# Side-chain swaps in a minibinder against an FHA domain

A single phenylalanine, set on a strand among loops rich in proline and basic residues, marked the binding site on the target, a PNK FHA domain-containing protein from Euteleostomi.

Target sequence: MPGFELEQVDGVGGSGSPIHLPDGETVLGRGPFLGVNDKRVSRNHSILENHNGQLRLKPTHLNPCFIQTNIVASPQPLEKDQWHCLKEGDIFSLMPGKYVYRVRLKEEDQTLR

Starting minibinder, 66 residues: MPKLTKEELQRVRYRIYKAIFEGDERLARRLIKLVRAHGYTKMADFLENNLEKDAKAAAEGRSLDD

Computed backbone of the complex, before any changes:
Amino acid sequence: MPGFELEQVDGVGGSGSPIHLPDGETVLGRGPFLGVNDKRVSRNHSILENHNGQLRLKPTHLNPCFIQTNIVASPQPLEKDQWHCLKEGDIFSLMPGKYVYRVRLKEEDQTLR
Amino acid sequence: MPKLTKEELQRVRYRIYKAIFEGDERLARRLIKLVRAHGYTKMADFLENNLEKDAKAAAEGRSLDD
């Protein structure tokens, strides 16, 4: 099953290390996992789920998540309580223009014989 | 009023949430009124509720989790 990481790209939190995502469900929000302390971000802001190698995001709070296809595209707010598929290179954020993350797929290095 | 395109609607939704997060209540209400005028009544009701809850939490000095 492929793994995933988050790369923070909004410049506010800067050049931090990639954030490794465990298999299954991960609750995203205010707290130590993302290092987010903003009161506008809920402790239970959304759920990321790695389901059979497919990453998907479900916003779970009144304050939404936002998605964009690349860093220059206009962000679009997601619907609460609906799953949205994410793929390599997709970008989501927890606030307009803040706490912005790019999805990175982790690949195994395989030597062909 | 004519319906907004999908792209226009999503941009207005984004602007509304941005105004709410920045505490710009007057802009948020103006944009919600615009959305309502275009016939998106249920969406406007939802956004107004979000604005009211956010404003109440801010007035009480707490997060929306509290």

That phenylalanine was target F66. The binder faced it with helix 1, laid helix 3 against target L62, and ran its C-terminal loop past target R30, K39 and R43. Each trial made one or more swaps in the parent sequence, meaning the best design up to that point. All structures and all shifts in binding came from computation, and none was measured.

Trial 1. The swap F21L shortened a helix 1 side chain that had rested on target N63, F66, M95 and P96, while its backbone hydrogen-bonded to target R40. The resulting design was predicted to be a far looser binder than the parent sequence. It could not be placed reliably on the target, so poorer filling of this patch by leucine was only a guess.

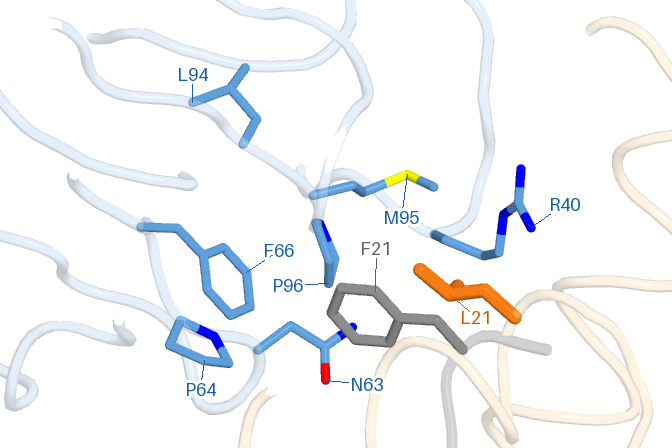
F21L, with the old side chain in gray, the new one in orange, and target residues including N63, F66, M95 and P96 in blue. These views use one predicted model apiece and draw its polar contacts as dashes; the text goes by what most predictions agree on, which may be fewer bonds.

Trial 2. K18Y, D54L and S63D changed residues that had, respectively, touched target P96, formed a salt bridge with target R40 and leaned on target K39. With these swaps introduced, predicted affinity fell. No dependable bound structure emerged. Leucine could not have kept the salt bridge, but its share of the loss was unknown.

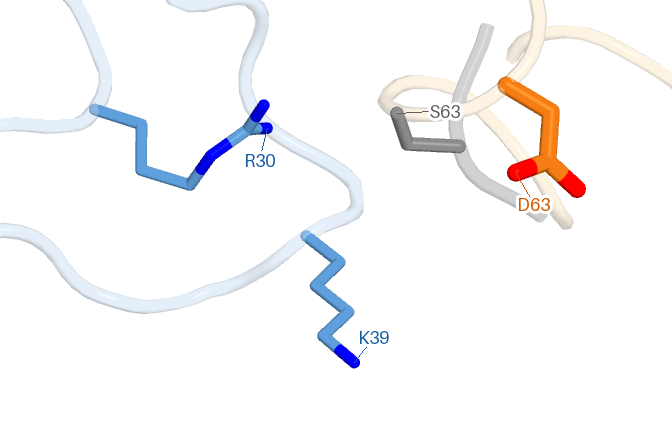
S63D beside target R30 and K39.

Trial 3. Y17M removed a ring from target P64, F66 and P77, and S63R altered a neighbor of target K39. D65T replaced an aspartate that had paired with target R30 and hydrogen-bonded to target S42 and the R43 backbone. In this variant, the modelled hold was far weaker. Its position was uncertain, though removing an acid and adding an arginine probably suited the basic surface poorly.

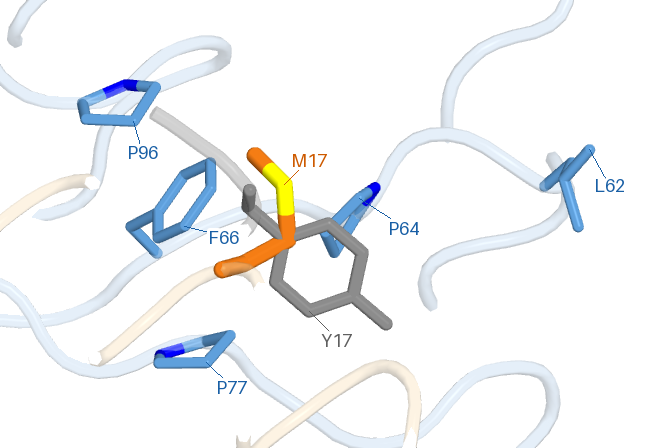
Y17M near target P64, F66 and P77.

Trial 4. F21L, at the patch around target F66, was combined with S63D and L64E, whose original residues had touched target K39 and H61, respectively. The calculation suggested poorer binding. Binder L21 kept the bond to target R40 but missed F66 and M95, binder D63 only grazed target R30, and binder E64 still met target H61. Reduced nonpolar packing may have hurt, although the contacts did not explain why the loss was milder than with F21L alone.

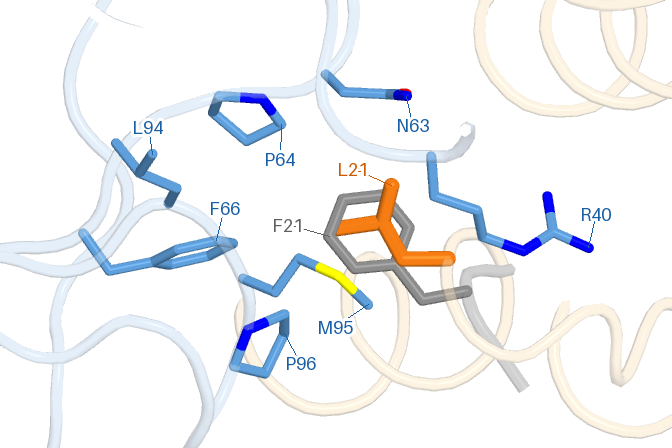
F21L among target R40, N63, F66, M95 and P96.

Trial 5. F21Q, D54Q, G61Q and L64N put amides at positions that had met the target's F66 patch, R40, K39 and H61, in that order. With them in place, the binder was expected to bind far worse. The model settled on no trustworthy arrangement. Polar groups at binder 21 and 64 plausibly cost more to strip of water than the nonpolar groups they replaced.

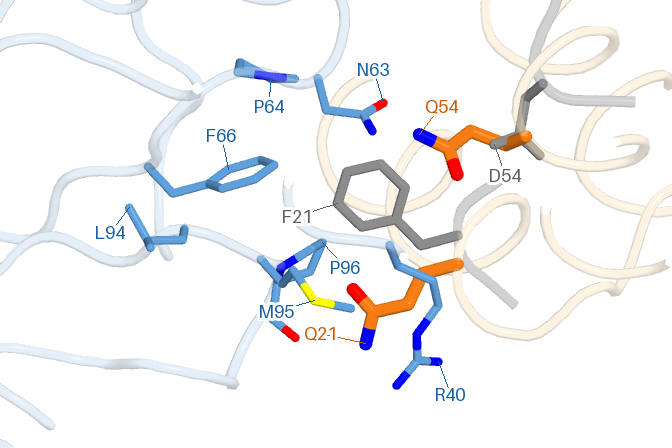
F21Q and D54Q with target R40, N63, F66 and M95.

Trial 6. Y17F trimmed the hydroxyl from the ring on target P64, F66 and P77. F46Y and N50A changed residues lying against target L62, whose backbone had hydrogen-bonded to binder N50, and L64I reshaped the contact with target H61. Computed binding came out far stronger than for the parent sequence, and all four swaps were carried forward. Binder F17 stayed on target P64 and F66. Binder A50 made no lasting contact, but Y46 took over the bond to the target L62 backbone and reached target K80. Binder I64 nestled against target R40, S42 and H61 and formed a main-chain hydrogen bond with target K39. The relocated bond and better-seated loop probably helped, though no swap was tested alone.

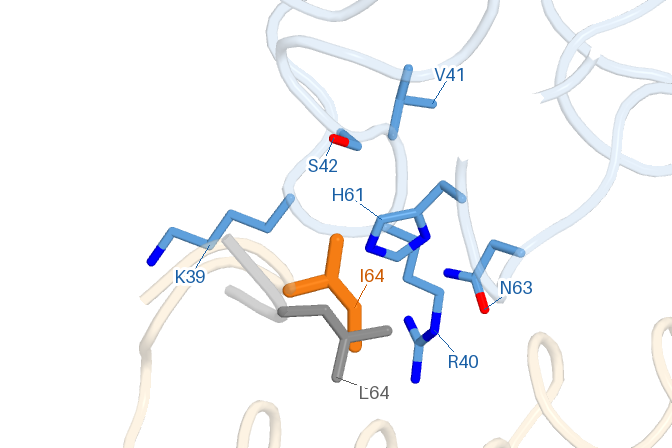
L64I beside target K39, R40, S42 and H61.

Trial 7. F21T removed the ring now touching target R40, N63, M95 and P96, Y46M replaced the partner of target L62 and K80, and D66W enlarged a residue that had only brushed target R43. The result was predicted to be a far looser binder than the new parent sequence. Its contacts were unresolved, but threonine may have been too short, and methionine lacked tyrosine's hydrogen-bonding hydroxyl.

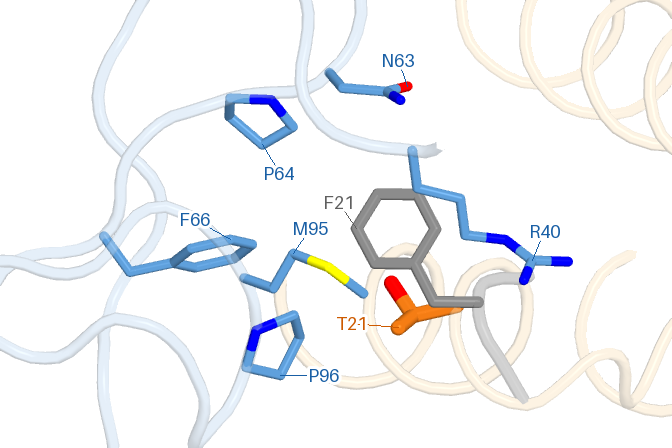
F21T, overlaid on the parent's pose, near target N63, F66, M95 and P96.

Trial 8. Q10T and R62W changed marginal contacts, the first with target Q76, P77 and E79 and the second with target K39. Y46I and S63Q replaced hydrogen-bond partners of target L62 and R30, respectively. With these introduced, predicted affinity fell sharply. No reliable complex was obtained, and losing the two hydroxyls was just one possible cause.

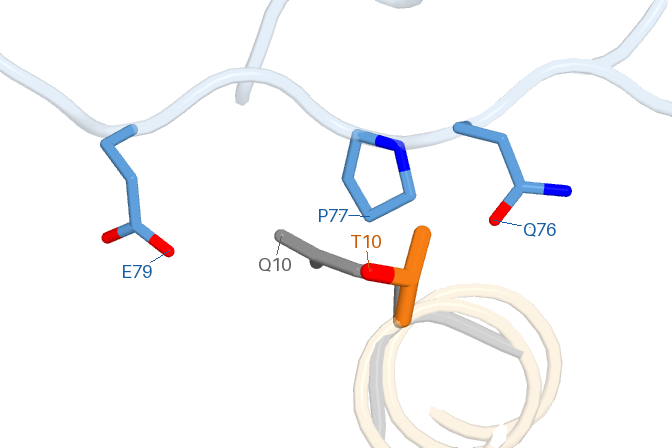
Q10T, overlaid on the parent's pose, beside target Q76, P77 and E79.

Trial 9. F21E put a charge where a ring had met target M95 and P96, Y46L replaced the tyrosine on target L62 and K80, and I64F enlarged the residue against target R40, S42 and H61. The variant's modelled hold was far weaker, and its placement was doubtful. An acid on a nonpolar patch, a missing hydroxyl or a crowded loop could each have contributed.

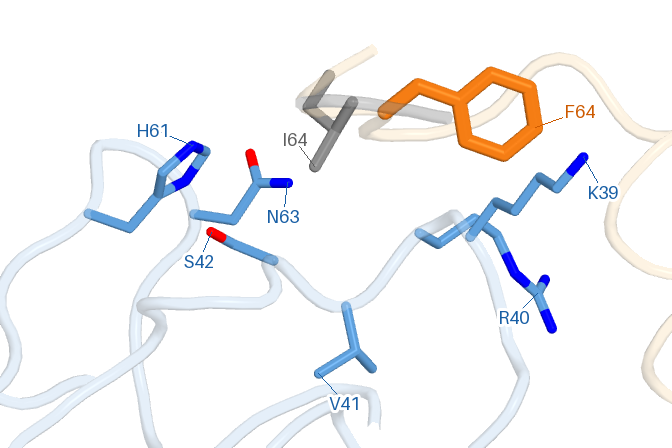
I64F among target K39, R40, S42 and H61.

Trial 10. F21L was tried alone in the current parent sequence, where the ring lay on target R40, N63, M95 and P96. The calculation suggested better binding, and the swap was kept. Leucine retained those contacts, added target F66 and made a backbone hydrogen bond to target R40, while binder Y14 and F17 both gained contact with target P77. The same swap had been very costly in trial 1, so its value depended on the changes from trial 6. Perhaps those let helix 1 settle more snugly around a smaller side chain.

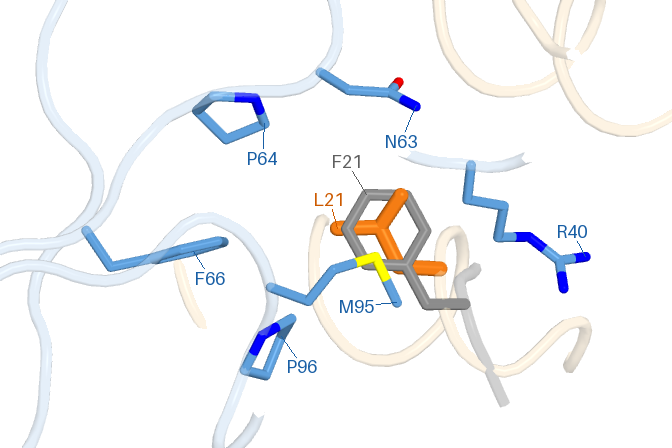
F21L with target R40, N63, F66, M95 and P96.

Trial 11. Q10R changed a residue skimming target Q76 and P77, F17Y and L21M changed neighbors of target F66, and Y46F took the hydroxyl from the residue bonded to target L62. Computed binding came out far weaker than for the parent sequence. Binder R10 rested on target Q76, binder Y17 kept its position's contacts, and binder M21 stopped packing against target R40. Binder F46 lost both the hydrogen bond and target K80, and binder Y14 left target P77. These losses together probably outweighed the added contact.

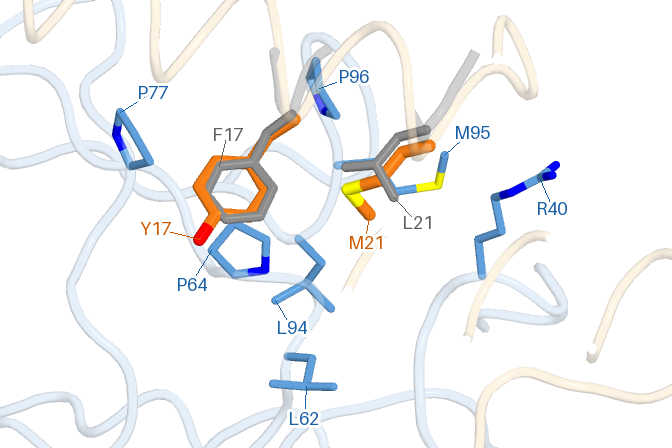
L21M and F17Y near target R40, P64, P77, M95 and P96.

Trial 12. F17Y and L21F, around target F66, and Y46F, on target L62 and K80, restored three starting residues. The resulting design was a looser binder in the prediction. Binder Y17 touched the same residues as before, but F21 lost target F66 and the bond to target R40. Binder F46 kept its packing without its hydrogen bond, and binder Y14 slipped off target P77. A new contact between binder A50 and target L62 apparently did not compensate.

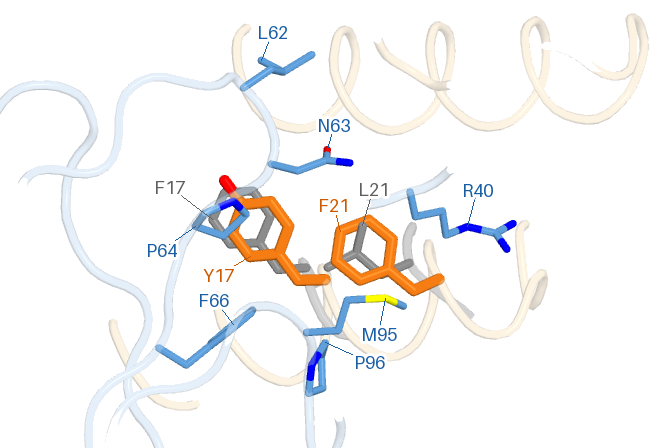
L21F and F17Y beside target R40, P64, F66 and P96.

Trial 13. A50S changed a residue with no stable contact, I64L altered the branching against target R40, S42 and H61, and D65R reversed a charge that had paired with target R30 and R43. With these introduced, predicted affinity dropped steeply. The bound arrangement was unclear. Repulsion between binder R65 and the target's arginines seemed the likeliest cause, though the other swaps could not be excluded.

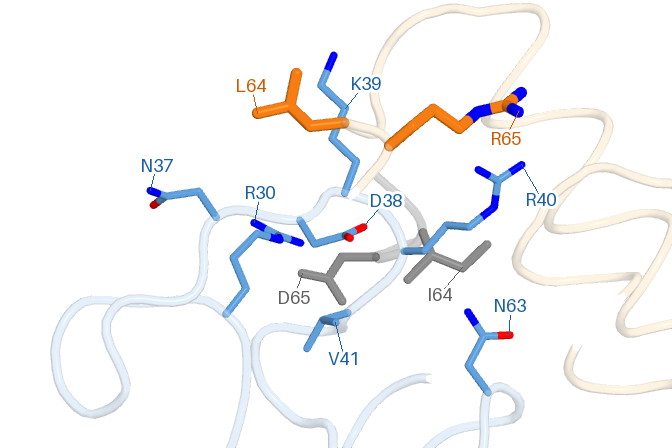
I64L and D65R, overlaid on the parent's pose, near target R30, K39 and R40.

Trial 14. Q10E altered a glancing contact with target Q76 and P77, Y46F changed the hydrogen-bond partner of target L62, and I64E put an acid at the position against target R40, S42 and H61. In this variant, the computed hold was far weaker. No credible complex was available to inspect, but losing both the hydroxyl and the isoleucine's packing offered a reasonable explanation.

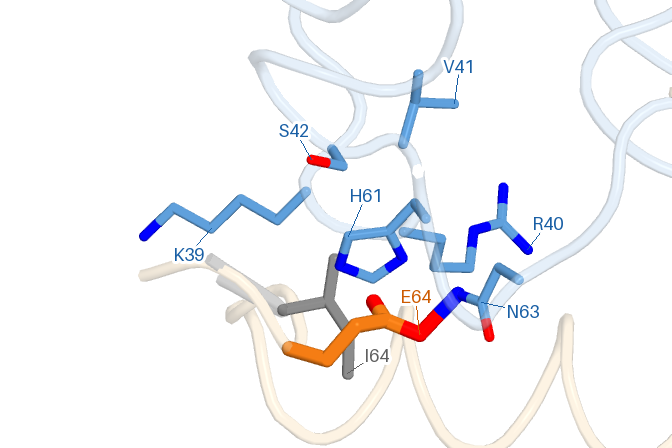
I64E among target K39, R40, S42 and H61.

Trial 15. L21F returned a ring to the target's F66 patch, Y40W changed a binder loop residue without a settled contact, and N49K changed one that had grazed target L62. With these in place, the binder was expected to bind worse. Binder W40 remained unengaged, while K49 met target L62 and binder Q10 met target P77. However, binder F21 lost target F66 and the R40 bond, and target P77 lost its hydrogen bond from binder R13 and its packing with Y14 and F17. As in trial 12, the larger ring may have displaced helix 1.

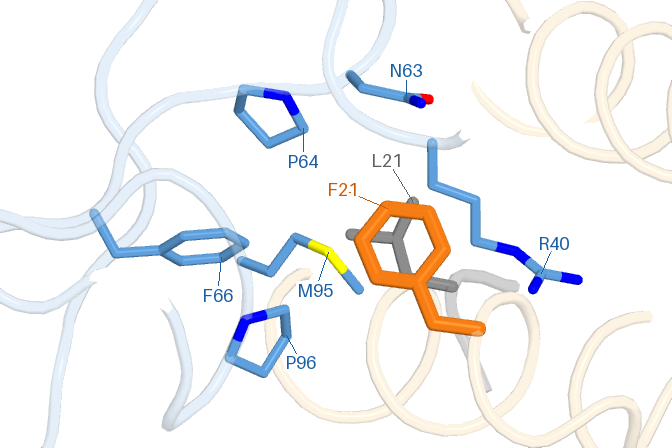
L21F with target R40, N63, F66, M95 and P96.

Trial 16. I16T changed a helix 1 residue with no persistent target contact, D54N neutralized the salt-bridge partner of target R40, and R62K changed a faint contact with target K39. Predicted binding came out stronger than for the parent sequence, and all three swaps were carried forward. Binder N54 now hydrogen-bonded to target N63, while T16 and K62 gained no contacts. Binder R13 added a bond to the target L78 backbone and binder A50 reached target L62, although binder L21 stopped packing against target R40. The salt bridge was dispensable here, perhaps because the new hydrogen bonds repaid its loss.

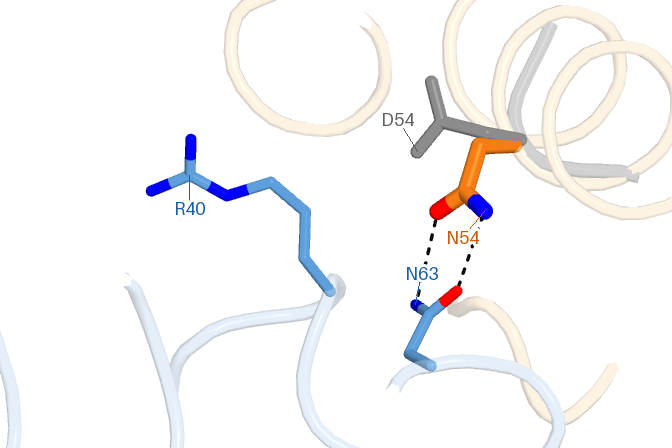
D54N beside target R40 and N63.

Trial 17. Y14W and F17I replaced rings that together had covered target P64, F66, P75, P77 and P96. K53M changed a contact with target L62, and G61T replaced a glycine whose backbone had bonded to target K39. The result was predicted to be a far looser binder, with no well-defined placement. The new shapes may have fitted the prolines poorly, or threonine may have restricted the loop.

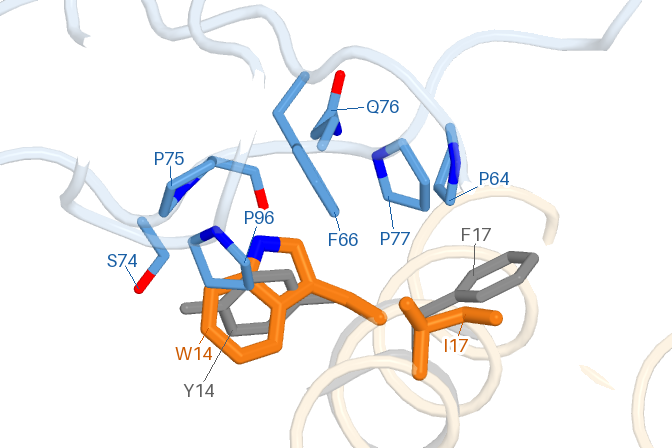
Y14W and F17I, overlaid on the parent's pose, near target P64, F66, P75, P77 and P96.

Trial 18. Q10F, F17L and K18W changed helix 1 residues that had, respectively, skimmed target Q76 and P77, covered target P64, F66 and P77, and touched target P96. I64Q changed the loop's contact with target R40, S42 and H61. With these introduced, modelled affinity fell a long way. The new contacts could not be trusted, but losing the ring at binder 17 and the nonpolar branch at 64 may have mattered.

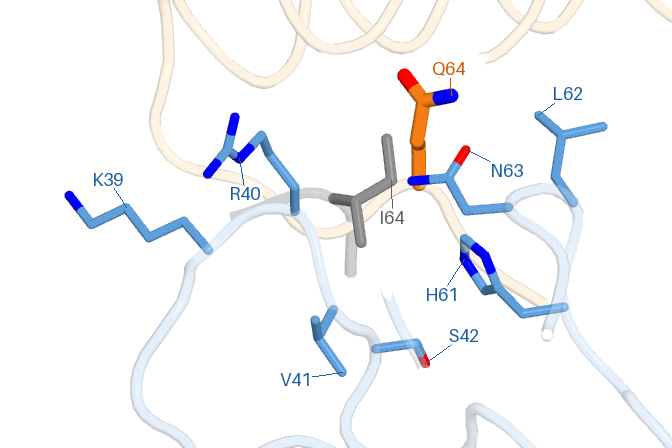
I64Q, overlaid on the parent's pose, beside target K39, R40, S42 and H61.

Trial 19. R13K replaced an arginine that had paired with target E79 and bonded to the backbones of target P77 and L78. L21M altered the contact with the target's F66 patch, E22Q a slight one with target R40, and A50Q the one with target L62. The variant's predicted hold was weaker. Binder K13 kept the salt bridge but lost the backbone bonds, M21 lost target N63 and F66, and Q22 had no steady partner. Binder Q50 bonded to the target L62 backbone as Y46 ceased to. Binder Y14 and F17 left target P77, with F17 gaining target N63 and P96, while binder Q10 bonded to the P77 backbone. Lysine's more limited hydrogen bonding and the shifted packing probably both contributed.

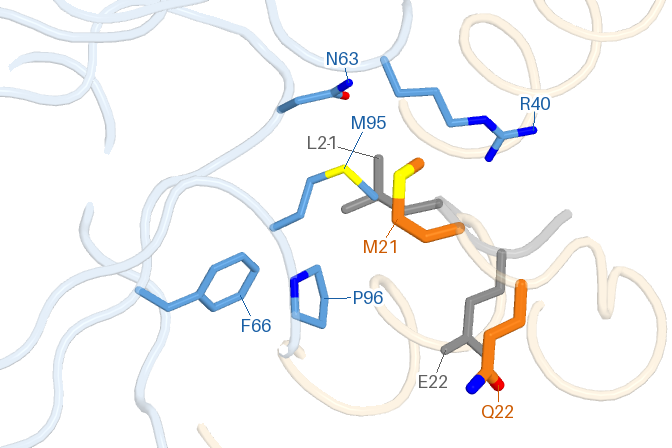
L21M and E22Q near target R40, N63, F66, M95 and P96.

The best design overall came from trial 16. It carried I16T, Y17F, F21L, F46Y, N50A, D54N, R62K and L64I, had a confidently modelled interface, and was predicted to bind far better than the starting design.

Final sequence: MPKLTKEELQRVRYRTFKAILEGDERLARRLIKLVRAHGYTKMADYLENALEKNAKAAAEGKSIDD

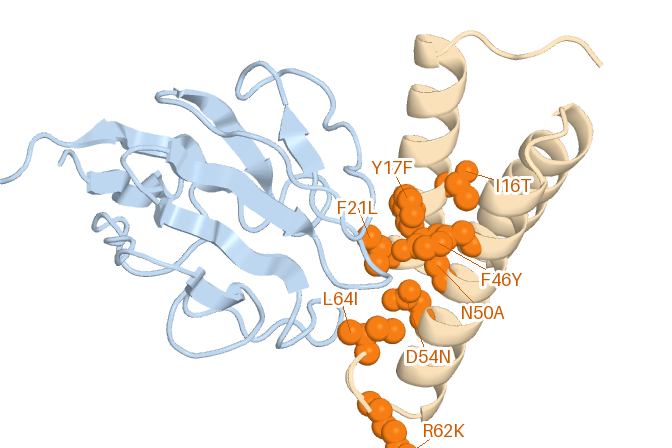
The whole final complex, with the target in pale blue, the binder in pale orange and side chains that differ from the start as orange spheres.

Over target F66 and the surrounding prolines, the predictions favored a closely fitted, largely nonpolar helix face made of binder Y14, F17 and L21, with R13 tying down target P77, L78 and E79. Leucine beat phenylalanine at binder 21 only after other positions had changed. On helix 3, they favored a tyrosine at 46 that could bond to the target L62 backbone, accompanied by a small A50 and a neutral N54 facing target N63. In the loop, the favored design kept glycine at 61, a hydroxyl at 63, a compact isoleucine at 64 against target H61, and an acid at 65 facing target R30 and S42.

Predicted binding suffered in designs with a polar residue at binder 21 or 64, no ring at 17, no hydroxyl at 46 or no acid at 65. Those swaps always came in groups, so they stood as likely things to avoid, with their individual costs unknown.